Computed single-residue replacements in a 75-residue minibinder against a bacterial SPOR domain

The target was a SPOR domain-containing protein from Peptococcaceae bacterium, and the sequence shown may be only one domain of it. SPOR domains are best known for binding peptidoglycan, the polymer of the bacterial cell wall. Every structure and every binding outcome described here was produced by a model; none was measured.

Target sequence: MADWINGPCFYVSCVDGDKFVLLAGPFRTHQEALDLVDKAAKLACKLDRKAAFYSFGTVKMADGHKQGILNKYLGV

The site on the target combined strand, helix and loop residues. Strand residues S13, C14, V15 and F20 formed one largely apolar patch, and S55 through M61 supplied a second stretch that ran from small and polar to apolar. Helix residues H30, L34 and D38 lay to one side, and the loop residue K66 added a positive charge.

Starting binder sequence: NPLSERLIPPKFEITAKSERRARKLAEALAKAVIEEHANRILLSIEAVVERLSNGNWVIRLTIRFARPPGELASQ

Predicted structure:
Amino acid sequence: MADWINGPCFYVSCVDGDKFVLLAGPFRTHQEALDLVDKAAKLACKLDRKAAFYSFGTVKMADGHKQGILNKYLGV
Amino acid sequence: NPLSERLIPPKFEITAKSERRARKLAEALAKAVIEEHANRILLSIEAVVERLSNGNWVIRLTIRFARPPGELASQ
């Protein structure tokens, strides 16, 4: 599990109504984030039934000083 | 202080399986970035929307703010 990334990075993300949430990351490659979208979405639904209505995807950012809120649950 | 200046980058790229999902994610993230820069005047939001050959949608956003008044005066 990376603490933070100084440079381009990727996260699994969702929107809960109007609220943007970083679910998993930072990752150094887009494919790492893409590979976890479905797993992160399923976990979110177990924790919050309304997550079935959230929109999920990935985001590329210039750096990764924030941690995804599901990182420890996902083992990342 | 360089460490205290690490905010959410005002340039990002959203990827999702549909345009609607990508748009919702991009709008929510743009709002979060703007909220982090509440002390600055928003100048523009530029968006480029693409559909990839695999059917995924990509939205690239660049958000521009006016420089802080103190920073402008120091020129």

In the starting model, the binder met this site mainly through its first strand and first helix. On the strand, F12 and I14 lay against target V59, while E13 and T15 formed backbone-to-backbone hydrogen bonds with target K60 and T58. On the helix, L25, A28 and L29 covered the apolar patch around target F20. Two salt bridges, binder K17 to target D38 and binder E36 to target K66, stood nearer the edges. The starting design served as the first baseline. Each candidate below carried one replacement on the baseline of the moment.

The first candidate was I14G, in the first strand. Carrying I14G, the complex with the target was predicted to be far less stable than the baseline, which was kept. I14 had rested against target V59. Glycine has no side chain to fill that place, which probably contributed to the loss, and the model could not place the variant with confidence.

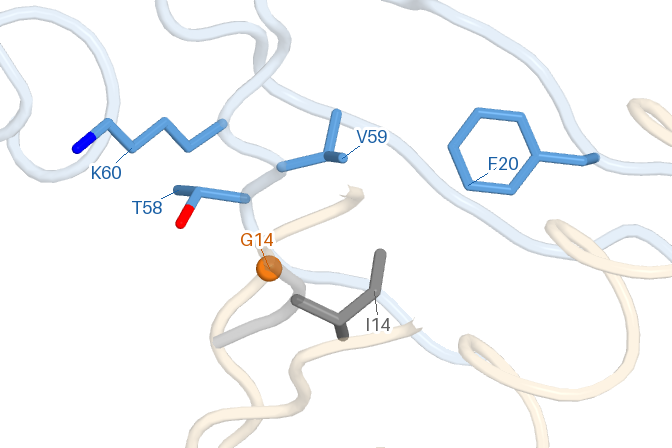
Close-up of I14G laid onto the earlier design's pose, with the old side chain in gray, the new residue in orange and target residues F20, T58, V59 and K60 in blue. The close-ups each come from a single predicted structure, whose polar contacts are dashed; the description keeps to bonds found in a majority of the models.

The next candidate, I14Y, put a large aromatic residue at the same strand position. Relative to the baseline, I14Y was predicted to weaken the association with the target severely, and the baseline stood. Tyrosine is bulkier than isoleucine and carries a polar hydroxyl, so it may have suited the space beside target V59 poorly. No reliable placement was obtained from which to read new contacts.

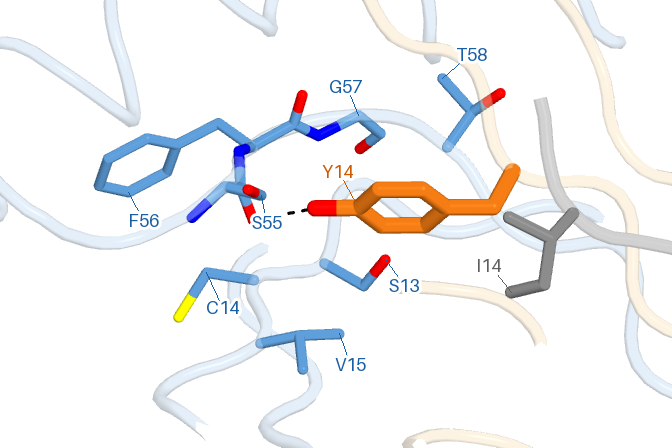
Close-up of I14Y, with target residues S13, C14, V15, S55, F56, G57 and T58 drawn.

Entry type: variant. Change: L25A, in the first helix. Predicted verdict: strongly destabilizing for binding, with the baseline retained. L25 had covered target S13, C14, V15 and F20, whereas A25 reached only F20. The salt bridge between binder K17 and target D38 also disappeared. The smaller side chain presumably left much of the apolar patch uncovered.

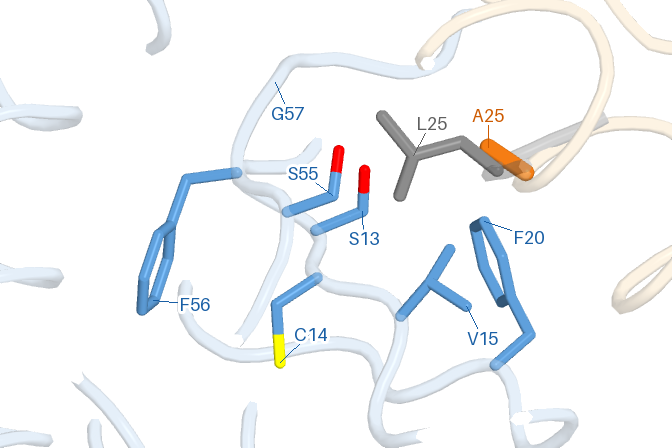
Close-up of L25A, with target residues S13, C14, V15, F20, S55, F56 and G57 drawn.

A further candidate returned to the strand with I14M. Given I14M, the model would expect binding that is greatly diminished, so the baseline was unchanged. Methionine is apolar, like isoleucine, but longer and more flexible, and that difference in shape may have mattered beside target V59. The predicted pose was too uncertain to show what replaced the original contact.

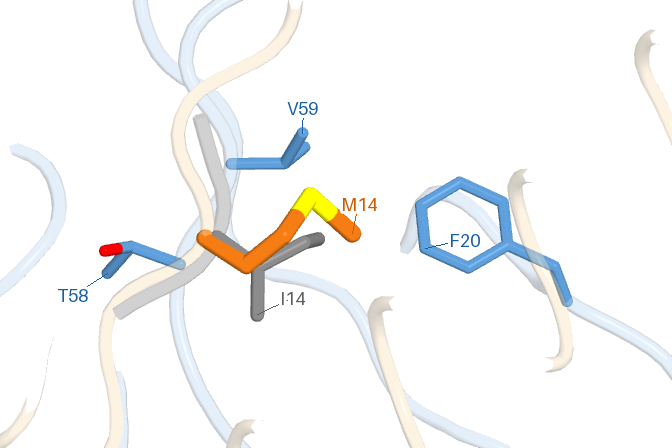
Close-up of I14M, with target residues F20, T58 and V59 drawn.

The following candidate, L25T, placed a shorter, partly polar residue on the helix. Status of L25T: predicted affinity much diminished versus the baseline, which was not replaced. Threonine offers less apolar surface than leucine to target S13, C14, V15 and F20, a likely reason for the decline. The model gave no dependable arrangement of the interface.

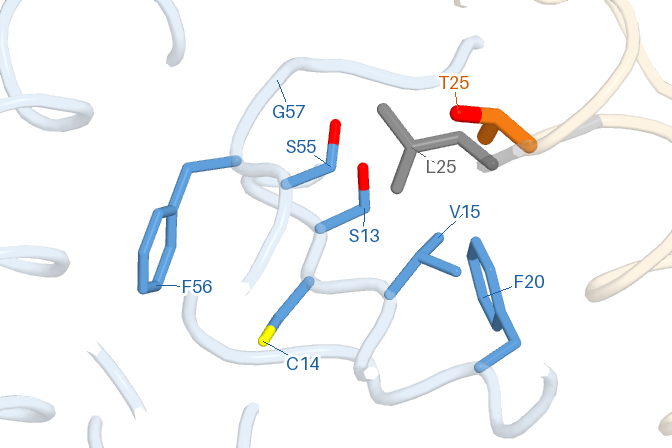
Close-up of L25T, with target residues S13, C14, V15, F20, S55, F56 and G57 drawn.

I14W then tested the largest natural side chain at the strand position. The complex formed by the target and the binder bearing I14W was predicted to be much looser than with the baseline, and the baseline remained in place. The added bulk probably could not be accommodated where I14 had met target V59. Here too, the modelled placement could not be trusted.

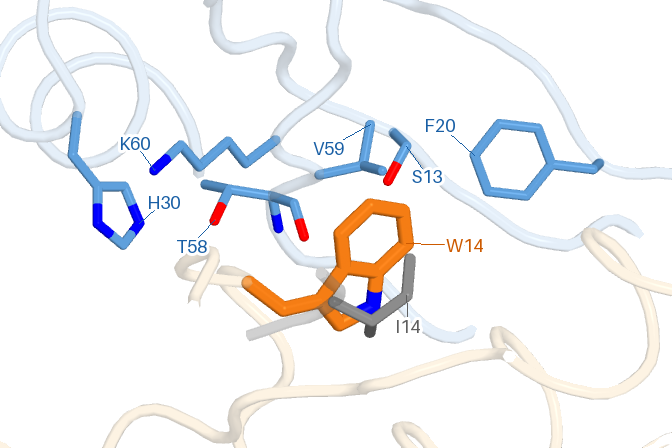
Close-up of I14W laid onto the earlier design's pose, with target residues S13, F20, H30, T58, V59 and K60 drawn.

The candidate L7E changed a loop residue ahead of the first strand from apolar to acidic. Carrying L7E, the complex with the target was predicted to be more stable than the baseline, by a plain margin, and L7E was carried forward. Neither L7 nor E7 held a steady contact with the target, so the interface contacts do not explain the gain.

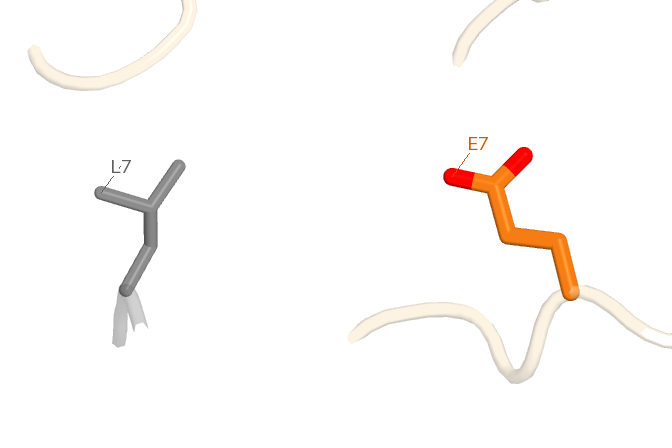
Close-up of L7E, with the old binder laid onto the new pose and no target residue close enough to be drawn.

With E7 in the baseline, F12Y exchanged one aromatic residue for another on the first strand. Relative to the baseline, F12Y was predicted to leave the association with the target essentially unaltered, and F12 was kept. Both side chains lay against target V59 and M61, and binder I14 gained a contact with target F20. The shared aromatic ring probably accounts for the similar result.

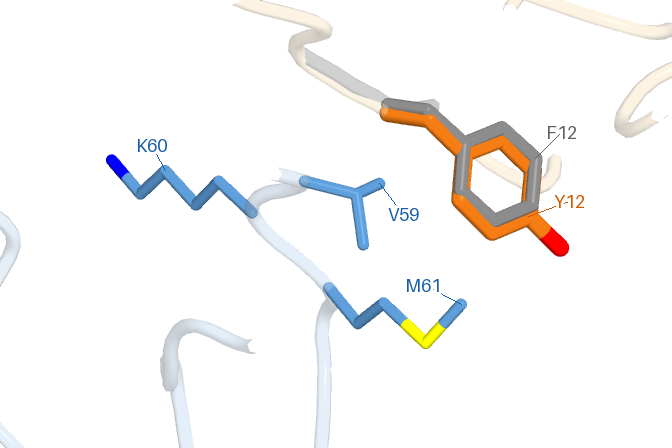
Close-up of F12Y, with target residues V59, K60 and M61 drawn.

Entry type: variant. Change: E36Q, in the first helix. Predicted verdict: destabilizing for binding, a plain loss rather than a collapse, and E36 stayed. E36 had formed a salt bridge with target K66; Q36 kept only a marginal contact with that lysine. Glutamine is similar in size but uncharged, so the lost charge pairing is the likely cause.

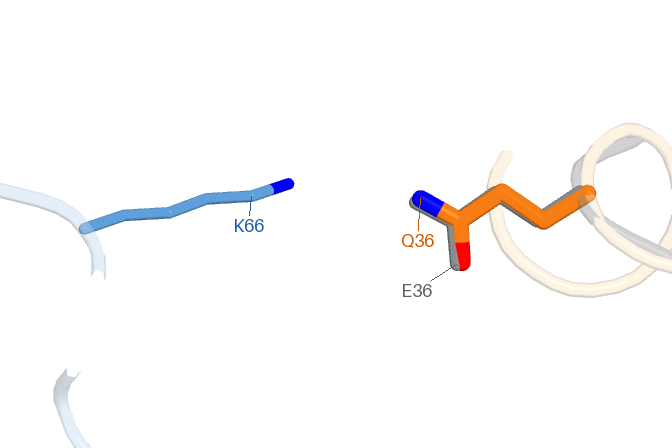
Close-up of E36Q, with target residue K66 drawn.

R60D reversed the charge of a residue on the binder's third strand. Given R60D, the model would expect binding that is nearly unaltered, and the baseline kept R60. Neither the arginine nor the aspartate made a steady contact with the target, which is consistent with the small effect.

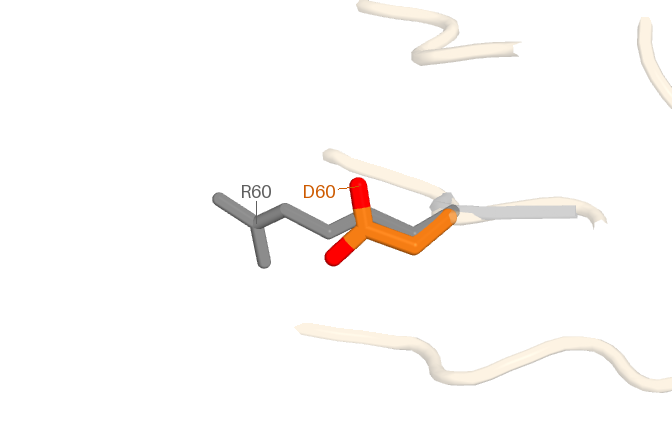
Close-up of R60D, with no target residue close enough to be drawn.

V49A shortened an apolar side chain on the second strand. Status of V49A: predicted affinity about the same as the baseline, with V49 retained. This position also lacked a steady target contact before and after the replacement, so trimming it removed nothing visible from the interface.

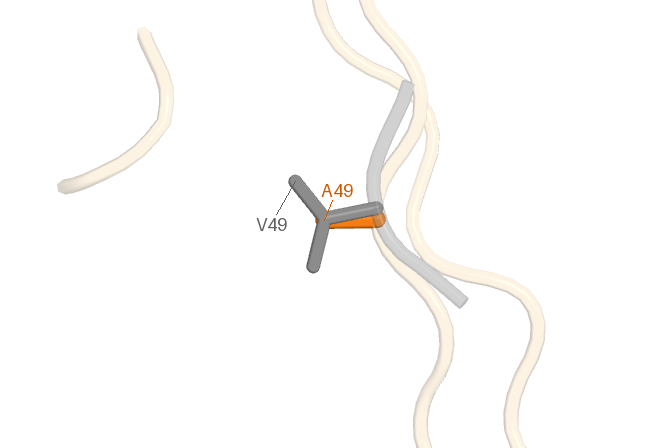
Close-up of V49A, with no target residue close enough to be drawn.

In A16G, a small residue near the end of the first strand became smaller still. The complex formed by the target and the binder bearing A16G was predicted to be much looser than with the baseline, so A16 was kept. A16 had only grazed target F56 and G57, too little contact to explain so large a drop. Glycine's greater backbone flexibility may have contributed, but the new pose was not resolved with confidence.

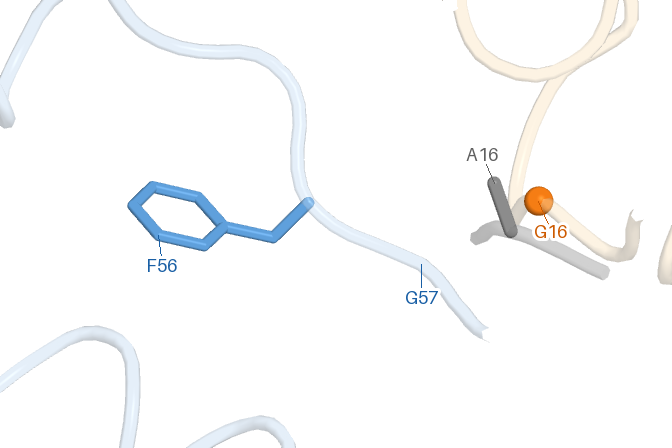
Close-up of A16G, with target residues F56 and G57 drawn.

T15D introduced a negative charge one position earlier on that strand. Carrying T15D, the complex with the target was predicted to be far less stable than the baseline, and T15 remained. T15 had touched target H30 while its backbone hydrogen-bonded with that of target T58. The charged side chain may have been poorly suited to this contact; without a confident pose, the fate of the backbone bond is unknown.

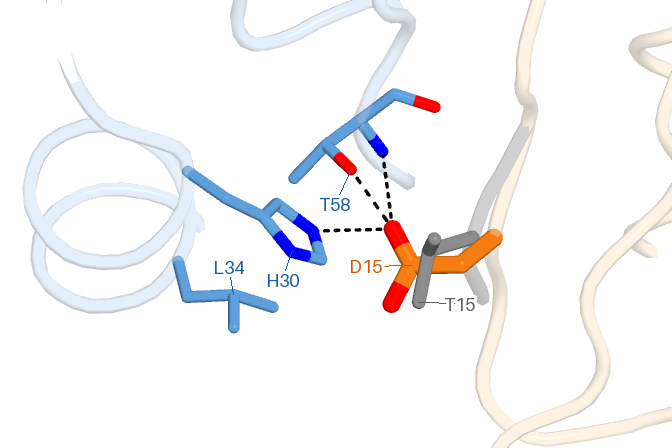
Close-up of T15D, with target residues H30, L34 and T58 drawn.

K17Y replaced a charged loop residue with an aromatic one. Relative to the baseline, K17Y was predicted to cause little change in the association with the target, and K17 was retained. The salt bridge from K17 to target D38 gave way to a hydrogen bond and close packing from Y17 on the same aspartate. These new contacts probably compensated for the lost charge pairing.

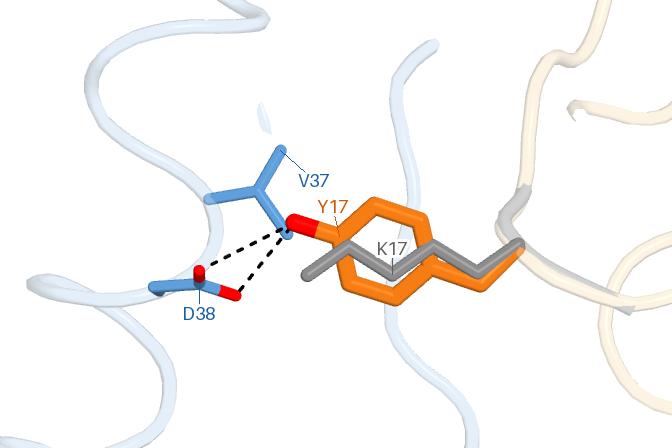
Close-up of K17Y, with target residues V37 and D38 drawn.

Entry type: variant. Change: E13Q, on the first strand. Predicted verdict: approximately neutral for binding, with E13 left in the baseline. Both residues packed against target K60 and kept the backbone-to-backbone hydrogen bond with it. Since glutamine lacks glutamate's charge, that charge appears to matter little here.

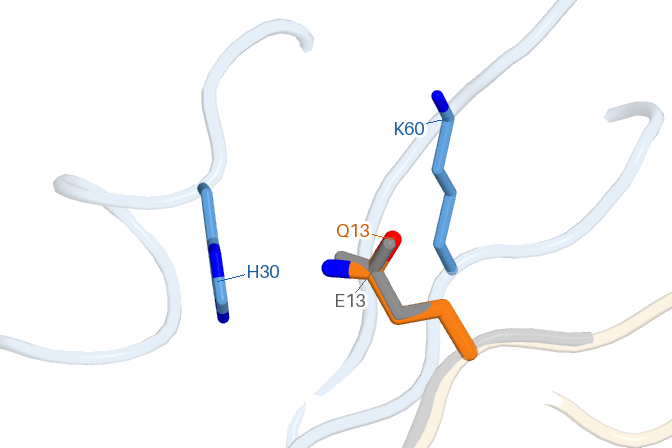
Close-up of E13Q, with target residues H30 and K60 drawn.

L29F enlarged an apolar residue on the first helix. Given L29F, the model would expect binding that is greatly diminished, and L29 was kept. F29 still met target F20 and added a contact with V59. In exchange, binder F12 lost its contacts with target V59 and M61, and L25 lost S13. The bulkier ring probably disturbed its neighbors more than its own new contact could repay.

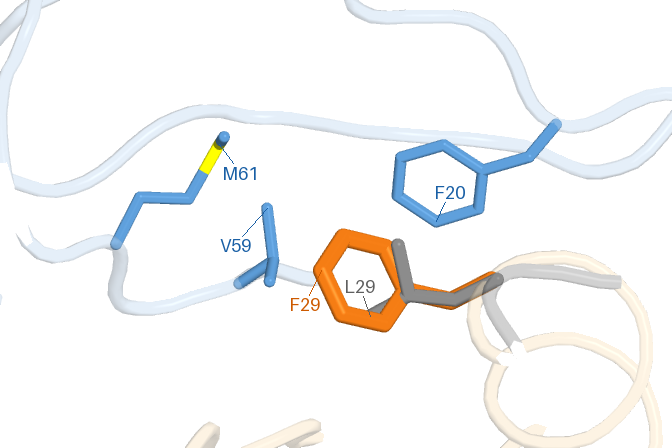
Close-up of L29F, with target residues F20, V59 and M61 drawn.

R21D reversed a charge near the start of the first helix. Status of R21D: predicted affinity improved over the baseline, by a plain margin, and the replacement was carried forward alongside L7E. R21 had packed against target S55; D21 kept that contact and added a hydrogen bond to the serine. Binder L25 also gained contact with target F56. The shorter, acidic side chain thus seems better matched to this polar spot.

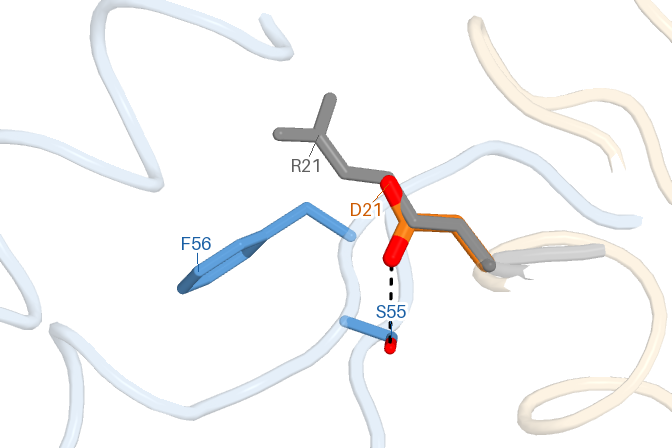
Close-up of R21D, with target residues S55 and F56 drawn.

On this updated baseline, L25F placed an aromatic ring at the helix position that covered the apolar patch. The complex formed by the target and the binder bearing L25F was predicted to be much looser than with the baseline, which therefore stood. L25 had touched target S13, C14, V15, F20 and F56. Phenylalanine is also apolar, so its different size and shape are the likelier problem, though no confident pose showed how.

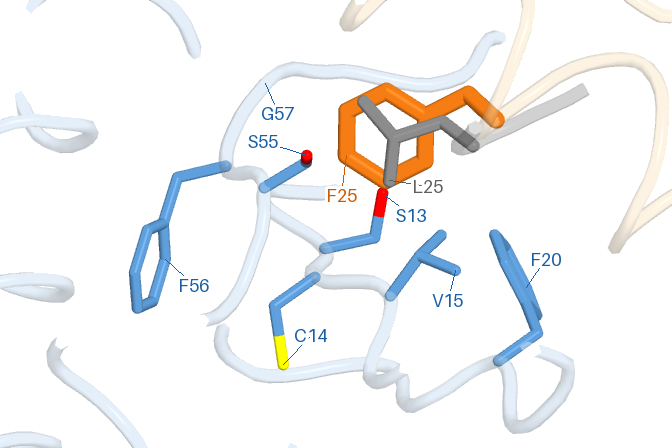
Close-up of L25F, with target residues S13, C14, V15, F20, S55, F56 and G57 drawn.

The best design overall was the baseline carrying L7E and R21D, predicted to bind far better than the starting design.

Final binder sequence: NPLSEREIPPKFEITAKSERDARKLAEALAKAVIEEHANRILLSIEAVVERLSNGNWVIRLTIRFARPPGELASQ

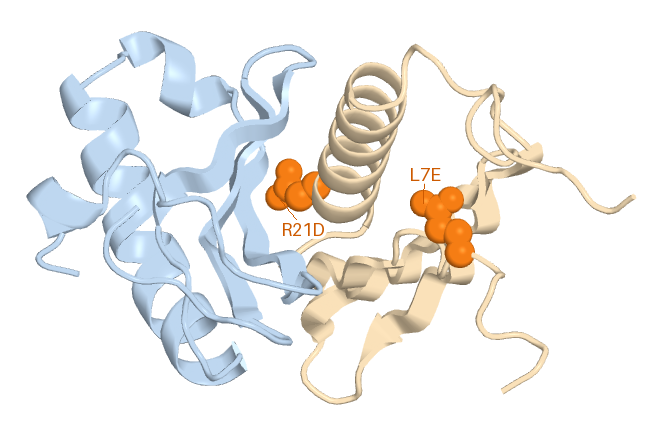
The whole final complex, with the target in pale blue, the binder in pale orange and the side chains that differ from the start shown as orange spheres.

Taken together, the predictions favor a binder that fits this target closely along one strand and one helix. Position 25 needs leucine over the patch formed by target S13, C14, V15, F20 and F56: alanine, threonine and phenylalanine all fared much worse. Position 14 needs isoleucine against V59, since glycine, methionine, tyrosine and tryptophan were all strongly disfavored. Leucine at 29 was likewise preferred to phenylalanine. Added apolar bulk is therefore to be avoided at these positions, as is trimming at 14 and 25.

Along the strand, an aromatic residue suits position 12, where phenylalanine and tyrosine performed alike. Position 13 accepts glutamate or glutamine while its backbone pairs with K60. Threonine at 15 and alanine at 16 were strongly preferred to the single alternative tried at each, aspartate and glycine respectively.

Polar partners matter at the edges. The predictions favor an acidic residue at 36 to pair with K66, and aspartate rather than arginine at 21 beside S55. Position 17 can engage D38 through either lysine or tyrosine. Glutamate at 7 was favored over leucine for reasons the contacts do not reveal, whereas the replacements tried at 49 and 60, also away from the target, made little difference.